User: Here is a nanobody and its target, acyl carrier protein from Novosphingobium sp. B1. How does the starting design sit?

Target: MTLPDYITRYLRNPLICPRQDRITDPLATWSDLGMHDGARDLARWEIAMLIEDETGCPMIADDVIEKWETLADVAEAAMWFEGVVV

Starting design: DVQLVESGGGLVQAGGSLRVSCAASGRTDSILAMGWFRQAPGKEREFVAAILQLSGNTYYADSVKGRFTISRDSAKNTVYLQMNSLKPEDTAVYYCAALLPGSRGSIYSESRYAYWGQGTQVTVSS

Predicted complex (target, then binder):
Amino acid sequence: MTLPDYITRYLRNPLICPRQDRITDPLATWSDLGMHDGARDLARWEIAMLIEDETGCPMIADDVIEKWETLADVAEAAMWFEGVVV
Amino acid sequence: DVQLVESGGGLVQAGGSLRVSCAASGRTDSILAMGWFRQAPGKEREFVAAILQLSGNTYYADSVKGRFTISRDSAKNTVYLQMNSLKPEDTAVYYCAALLPGSRGSIYSESRYAYWGQGTQVTVSS
Repeated sequence: MTLPDYITRYLRNPLICPRQDRITDPLATWSDLGMHDGARDLARWEIAMLIEDETGCPMIADDVIEKWETLADVAEAAMWFEGVVV
Repeated sequence: DVQLVESGGGLVQAGGSLRVSCAASGRTDSILAMGWFRQAPGKEREFVAAILQLSGNTYYADSVKGRFTISRDSAKNTVYLQMNSLKPEDTAVYYCAALLPGSRGSIYSESRYAYWGQGTQVTVSS
């Protein structure tokens, strides 16, 4: 399971993700990426906006976004909304 | 709660430049994005630009691309709109707005923005 390019580009900012060596690990948590607490909250929402923008999805529910803990969770969400599922 | 205060509006000749600012105060750590909208007399309010709080990613209306630049202070409490190559059709009241997580709609839609400033007048004379 791989992250879409637009999400990988977002994570390649070391101010957002100090652990750049971990951005290819699907089991990496937000903590494993080196994100501080405030950044973790905002990053989930900013990534959700990137997915919505790229896929045309009208809105990802807050309780779905709040459950994202690993990069695999994000990749699954992106794949779900990229497919024929709306 | 979040309070937004715009400043920097004024009168400028066509082809000129102007920078407007938006200072945010209150519970600003929950802001997802800051945006600028504008409303010309007799027209609906339209999206101008937005910037994401964490990434700094920017979004622009087609009508202002290449001429306007949105930016923010490193402290992340103040957002700027640098307006270059101004045209008379840029004349409007410019509103600052804050987008919070959980709002519905797109970053381009005014309905997604929860908090609004009072607006600052920008007038471009020919």

Expert: It has no reliably predicted position on the target. All structures and binding effects here are computed, so they are plausible estimates rather than measurements. Numbering runs sequentially along each chain, without an antibody scheme.

User: What happens if the binder's CDR2 takes leucine 54 to glycine and serine 55 to arginine?

Expert: Predicted affinity is lower. Neither version docks convincingly, so contacts cannot explain why.

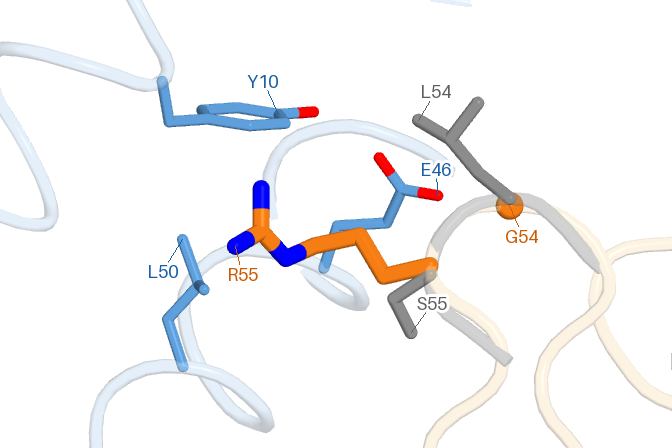
Leucine 54 to glycine and serine 55 to arginine near target Tyr10, Glu46 and Leu50, with the old binder overlaid on the new pose, old side chains gray, new ones orange and target residues blue. Each close-up shows one of several predicted models, with close polar atoms joined by dashes; the discussion ignores those that don't recur across predictions.

User: And leucine 52 to asparagine in CDR2, with isoleucine 107 to tyrosine in CDR3?

Expert: The pair underperforms in silico. Placement remains uncertain, leaving the cause unclear.

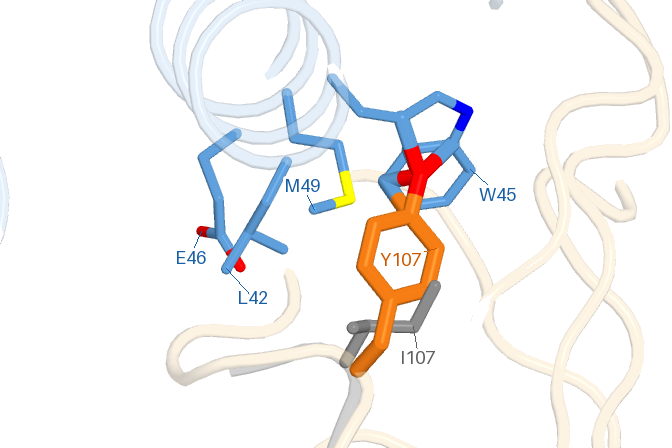
Isoleucine 107 to tyrosine near target Trp45 and Met49, with the old binder overlaid on the new pose.

User: What about leucine 54 to alanine, plus glycine 105 to aspartate and arginine 112 to isoleucine in CDR3?

Expert: That is a predicted loss, again without a dependable pose to interpret. The starting sequence remains the working design.

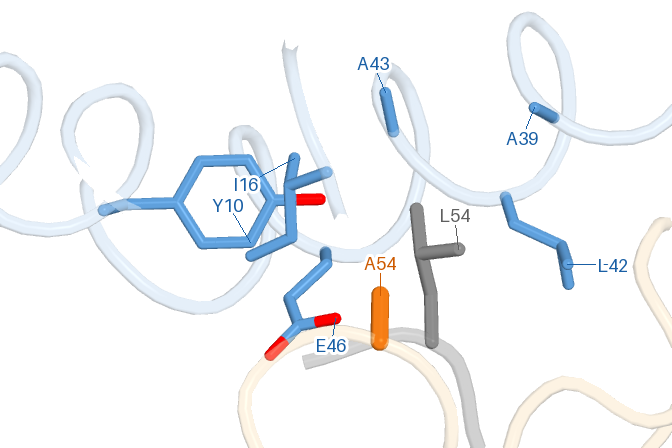
Leucine 54 to alanine near target Ile16, Leu42 and Ala43.

User: Glycine 102 to arginine, in CDR3?

Expert: It is predicted to boost binding and becomes the working design. A credible pose emerges, with Arg102 resting against the target's Trp45 and forming a salt bridge to its Glu66. That pairing plausibly anchors the loop, despite the like charge of target Arg44 nearby.

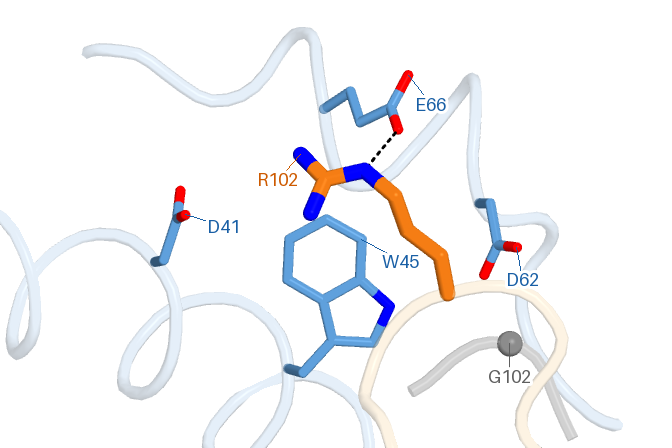
Glycine 102 to arginine near target Asp41, Trp45 and Glu66.

User: Arginine 104 to leucine, in the same loop?

Expert: A large predicted loss follows. Arg104 lies against target Trp45 and Met59 and pairs with target Glu52. Leucine cannot form that salt bridge, which may be why the pose becomes unreliable.

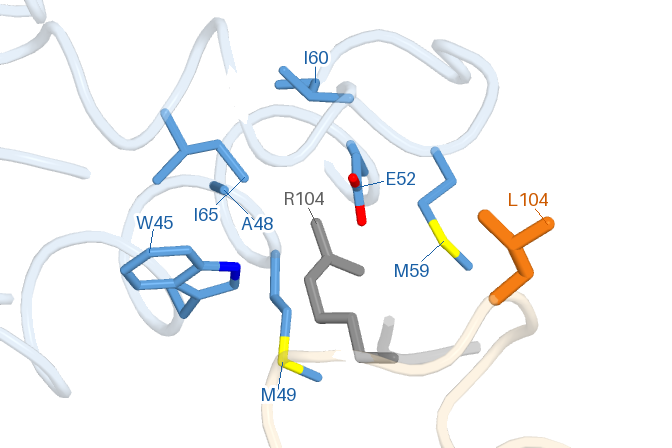
Arginine 104 to leucine, overlaid on the earlier pose near target Trp45, Glu52 and Met59.

User: How about serine 30 to methionine in CDR1, with proline 101 to leucine and isoleucine 107 to valine in CDR3?

Expert: Predicted affinity is about unchanged, so the working design stays. Pro101 touches only Trp45 on the target; leucine also reaches Asp41 and Leu42, though without the backbone hydrogen bond to Trp45. Valine keeps little of isoleucine's grip on target Met49, and Met30 drops serine's faint contact with Leu42. Gains and losses may cancel.

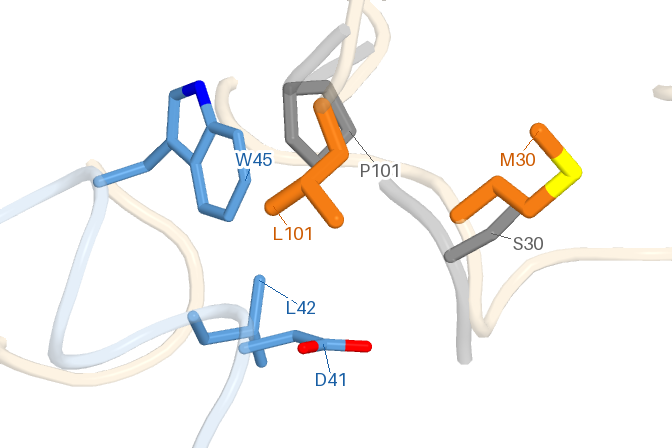
Proline 101 to leucine and serine 30 to methionine, with target Asp41, Leu42 and Trp45.

User: Suppose proline 101 to leucine comes with asparagine 57 to isoleucine in CDR2?

Expert: This design outperforms in silico, and both mutations carry forward. Asn57 only grazes target Leu50, whereas isoleucine packs against Leu50 and Tyr10. Leu101 covers target Asp41, Leu42 and Trp45, now keeping the backbone hydrogen bond, and binder Arg102 no longer sits close to target Arg44. Added nonpolar contact probably helps, though either mutation could be responsible.

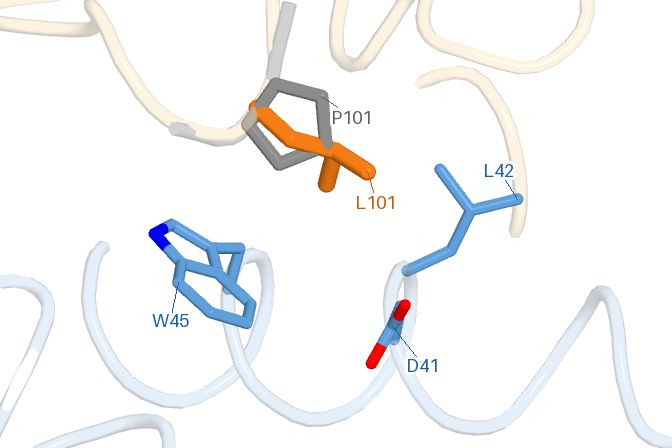
Proline 101 to leucine beside target Asp41, Leu42 and Trp45.

User: Serine 55 to glutamine?

Expert: It is predicted to diminish binding sharply. Ser55 touches target Tyr10 and hydrogen-bonds to Glu46. Glutamine gives up the side-chain bond but reaches target Ile16 and bonds to Asn13 and the Tyr10 backbone. Elsewhere, binder Gln53 leaves target Leu42, and binder Tyr59 loses its bond to target Asp53. The loop may be displaced, but the local contacts hardly explain so large a drop.

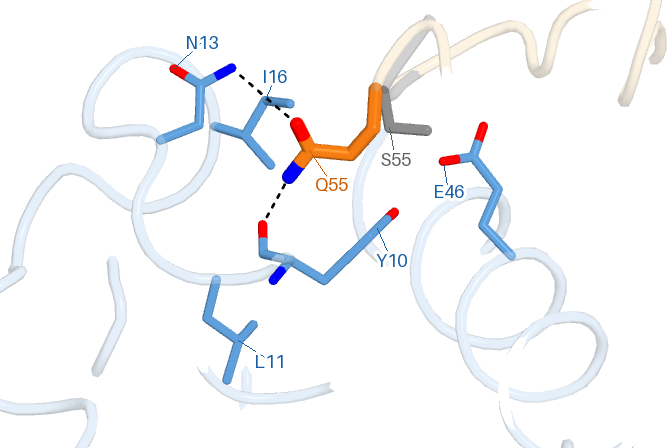
Serine 55 to glutamine near target Tyr10, Asn13, Ile16 and Glu46.

User: What of leucine 52 to tryptophan, leucine 101 to proline and arginine 104 to tyrosine?

Expert: Predicted affinity is far lower, and no trustworthy pose remains. The mutations disturb three contact sites: binder Leu52 on target Glu46 and Met49, Leu101 around target Trp45, and Arg104's salt bridge to target Glu52. Their shares cannot be separated here.

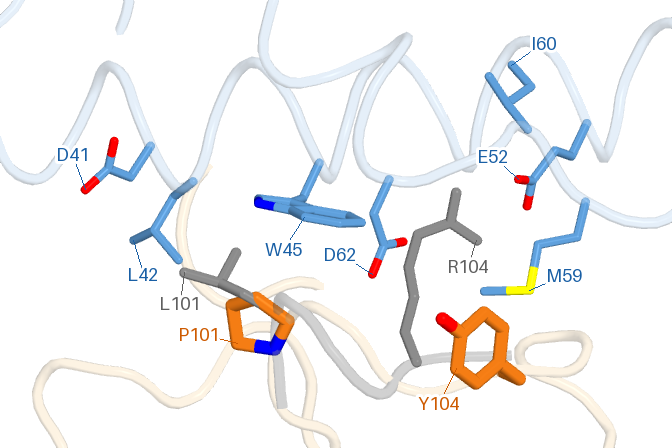
Arginine 104 to tyrosine and leucine 101 to proline near target Leu42, Trp45 and Glu52.

User: And glutamine 53 to leucine, serine 55 to phenylalanine and glycine 56 to leucine, all in CDR2?

Expert: Together they give a predicted gain and form the new working design. Where serine packs against Tyr10 alone, Phe55 meets target Tyr10, Leu11, Ile16, Ala43, Glu46 and Ile47, a largely hydrophobic patch suited to an aromatic ring. Serine's side-chain bond to Glu46 goes, but the backbone bonds from positions 53 and 55 persist. Leu53 loses glutamine's contact with target Leu42, Leu56 just brushes Glu46, and binder Tyr59 settles against target Met49 and Asp53. Phe55 looks the likeliest contributor, though it is not isolated.

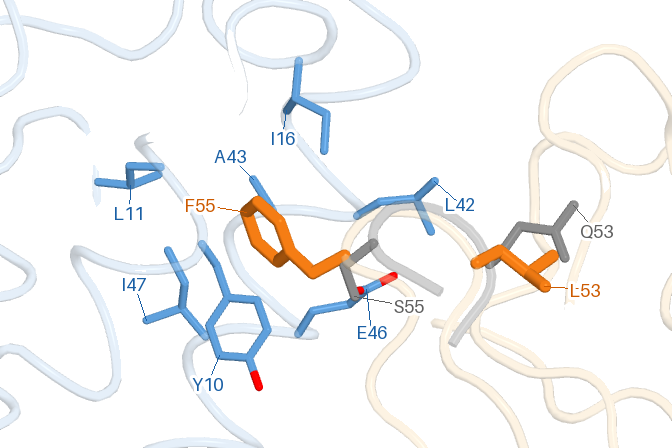
Serine 55 to phenylalanine and glutamine 53 to leucine near target Tyr10, Leu11, Ile16, Glu46 and Ile47.

User: Aspartate 29 to serine, in CDR1?

Expert: Predicted binding is essentially level, and the mutation is not kept. Neither side chain makes lasting contact with the target.

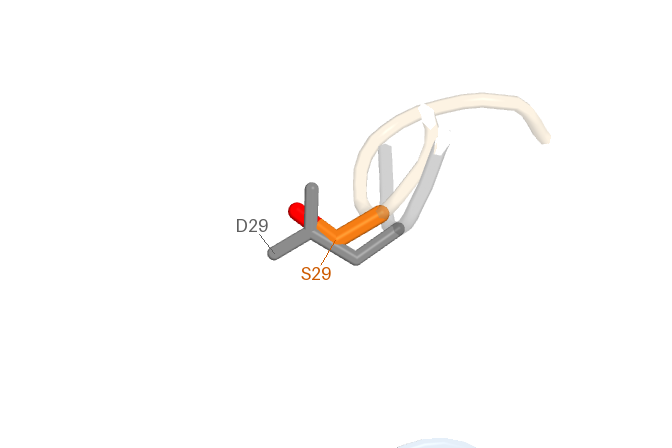
Aspartate 29 to serine, with no target residue close enough to draw.

User: Arginine 102 to tyrosine, serine 103 to alanine and arginine 104 to lysine?

Expert: The trio underperforms in silico. Tyr102 retains contact with target Trp45 but forfeits arginine's salt bridges, by now to both Asp41 and Glu66. Ala103 loses serine's backbone bond to target Asp62. Lys104 leaves Trp45 and pairs with Asp62 instead of Glu52. This acidic surface seems to prefer the arginines, though no single mutation can be blamed.

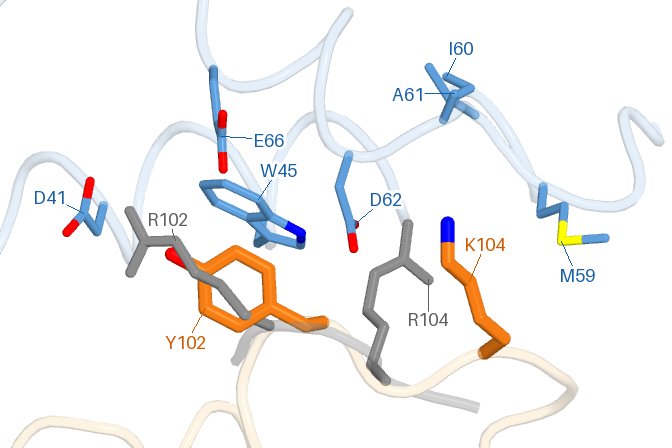
Arginine 104 to lysine and arginine 102 to tyrosine near target Asp41, Trp45, Asp62 and Glu66.

User: Leucine 54 to arginine?

Expert: Predicted affinity falls steeply, and the docking becomes uncertain. Leu54 nestles among target Ile16, Ala39, Leu42 and Ala43, with its backbone bonded to Glu46. That nonpolar pocket probably accommodates a long, charged side chain poorly.

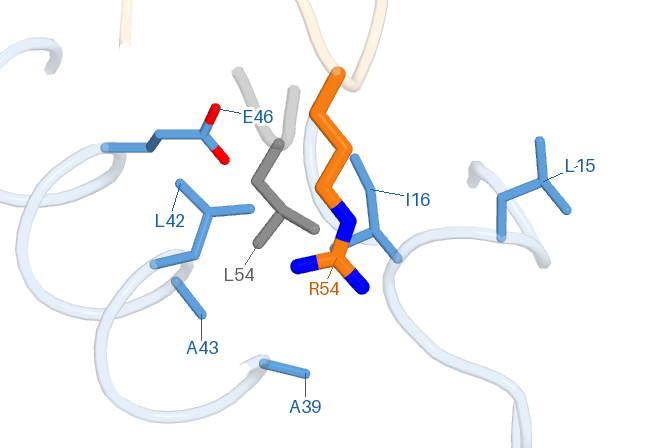
Leucine 54 to arginine near target Ile16, Ala39, Leu42 and Ala43.

User: Leucine 54 to tyrosine, with tyrosine 59 to phenylalanine in CDR2?

Expert: This is a large predicted loss, with no convincing pose. Tyrosine may crowd the pocket leucine fills, while phenylalanine lacks the hydroxyl that bonds binder Tyr59 to target Asp53. Either could matter.

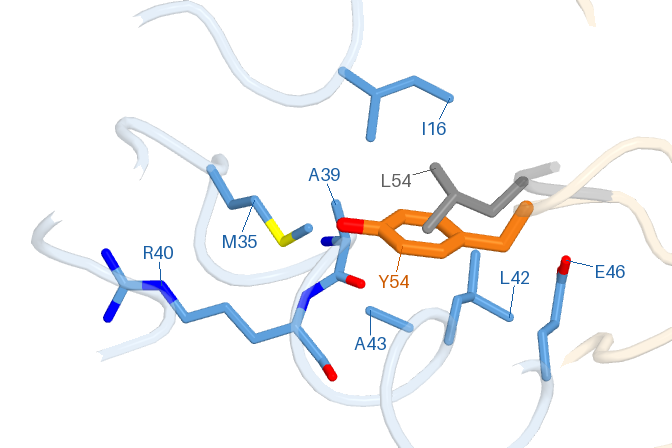
Leucine 54 to tyrosine, overlaid on the earlier pose near target Ile16, Ala39, Leu42 and Ala43.

User: Leucine 101 to proline by itself?

Expert: The reversion is predicted to diminish binding greatly. Proline still touches target Trp45 but loses Asp41, Leu42 and the backbone hydrogen bond. Binder Ser103 also releases target Asp62, and new contacts elsewhere evidently fail to compensate. In this design leucine itself matters, presumably through its longer reach.

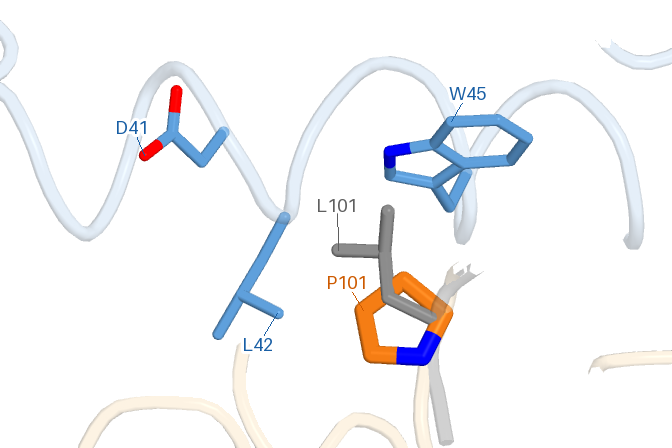
Leucine 101 to proline beside target Asp41, Leu42 and Trp45.

User: And that reversion with leucine 53 to glutamine and phenylalanine 55 to serine?

Expert: It underperforms badly in silico. Gln53 regains target Leu42 and Ser55 its side-chain bond to Glu46, but most of phenylalanine's packing vanishes, and binder Tyr59 leaves target Met49 and Asp53. Since Pro101 alone is already costly, the CDR2 mutations' share is unclear.

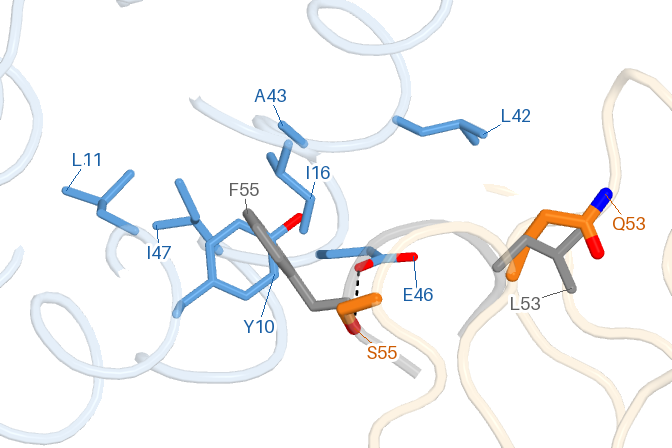
Phenylalanine 55 to serine and leucine 53 to glutamine near target Tyr10, Ile16, Leu42 and Glu46.

User: Isoleucine 107 to glycine?

Expert: Predicted affinity is much lower. Glycine abandons isoleucine's contact with target Met49, while binder Tyr59 and Leu101 lose their hydrogen bonds to the target. Ile107 may therefore brace the wider interface.

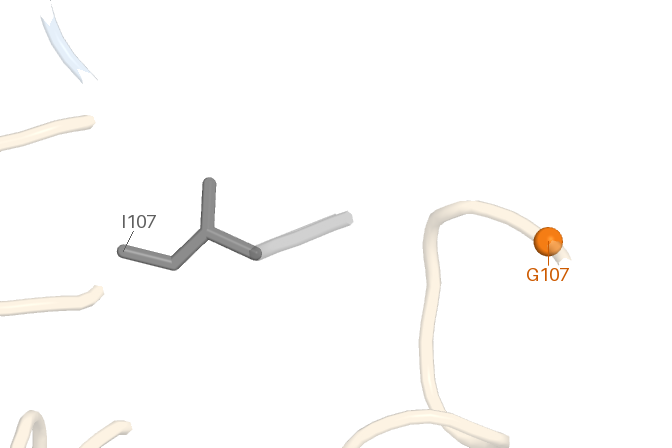
Isoleucine 107 to glycine, with the old binder overlaid on the new pose and no target residue close enough to draw.

User: Leucine 52 to tryptophan alone?

Expert: It brings a large predicted loss. Binder Leu52 fits against target Glu46 and Met49, whereas tryptophan leaves no reliable pose. Its double ring is probably too bulky there.

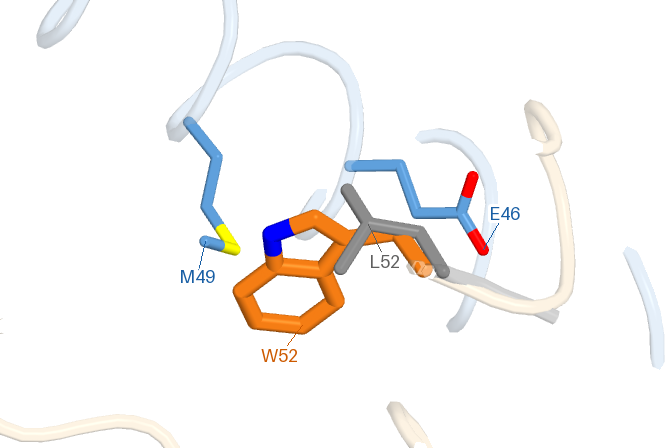
Leucine 52 to tryptophan, overlaid on the earlier pose beside target Glu46 and Met49.

User: Which design is best overall?

Expert: The working design, carrying Leu53, Phe55, Leu56, Ile57, Leu101 and Arg102. Its predicted affinity is far higher than the start's, with moderate confidence in the interface.

Final design: DVQLVESGGGLVQAGGSLRVSCAASGRTDSILAMGWFRQAPGKEREFVAAILLLFLITYYADSVKGRFTISRDSAKNTVYLQMNSLKPEDTAVYYCAALLLRSRGSIYSESRYAYWGQGTQVTVSS

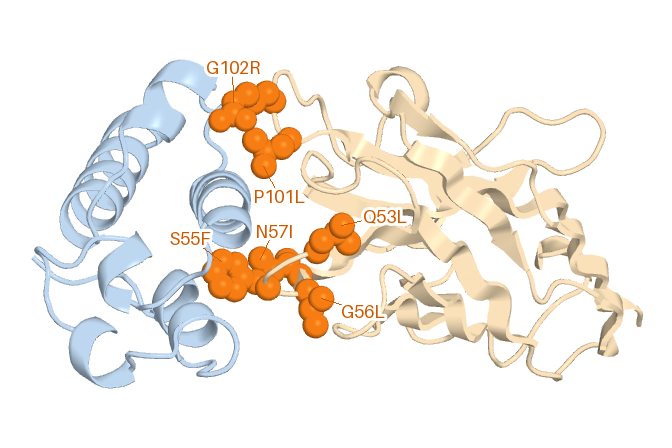
The whole final complex, with the target pale blue, the binder pale orange and side chains that differ from the start as orange spheres.

User: So what does this target want from a binder?

Expert: The predictions favor hydrophobic packing along the target's helical stretch from Ala39 to Asp53, flanked by salt bridges. In the binder's CDR2, that means leucines at 52 and 54, an aromatic ring at 55 and isoleucine at 57 near target Tyr10, and Tyr59 bonding to target Asp53. The backbone of binder residues 53 to 55 holds target Glu46.

In CDR3, they favor Leu101 against target Leu42 and Trp45, Ile107 against target Met49, and arginines at 102 and 104 reaching target Asp41, Glu66 and Glu52.

They disfavor tryptophan at binder position 52, arginine at 54, glutamine at 55, proline at 101, leucine at 104 and glycine at 107.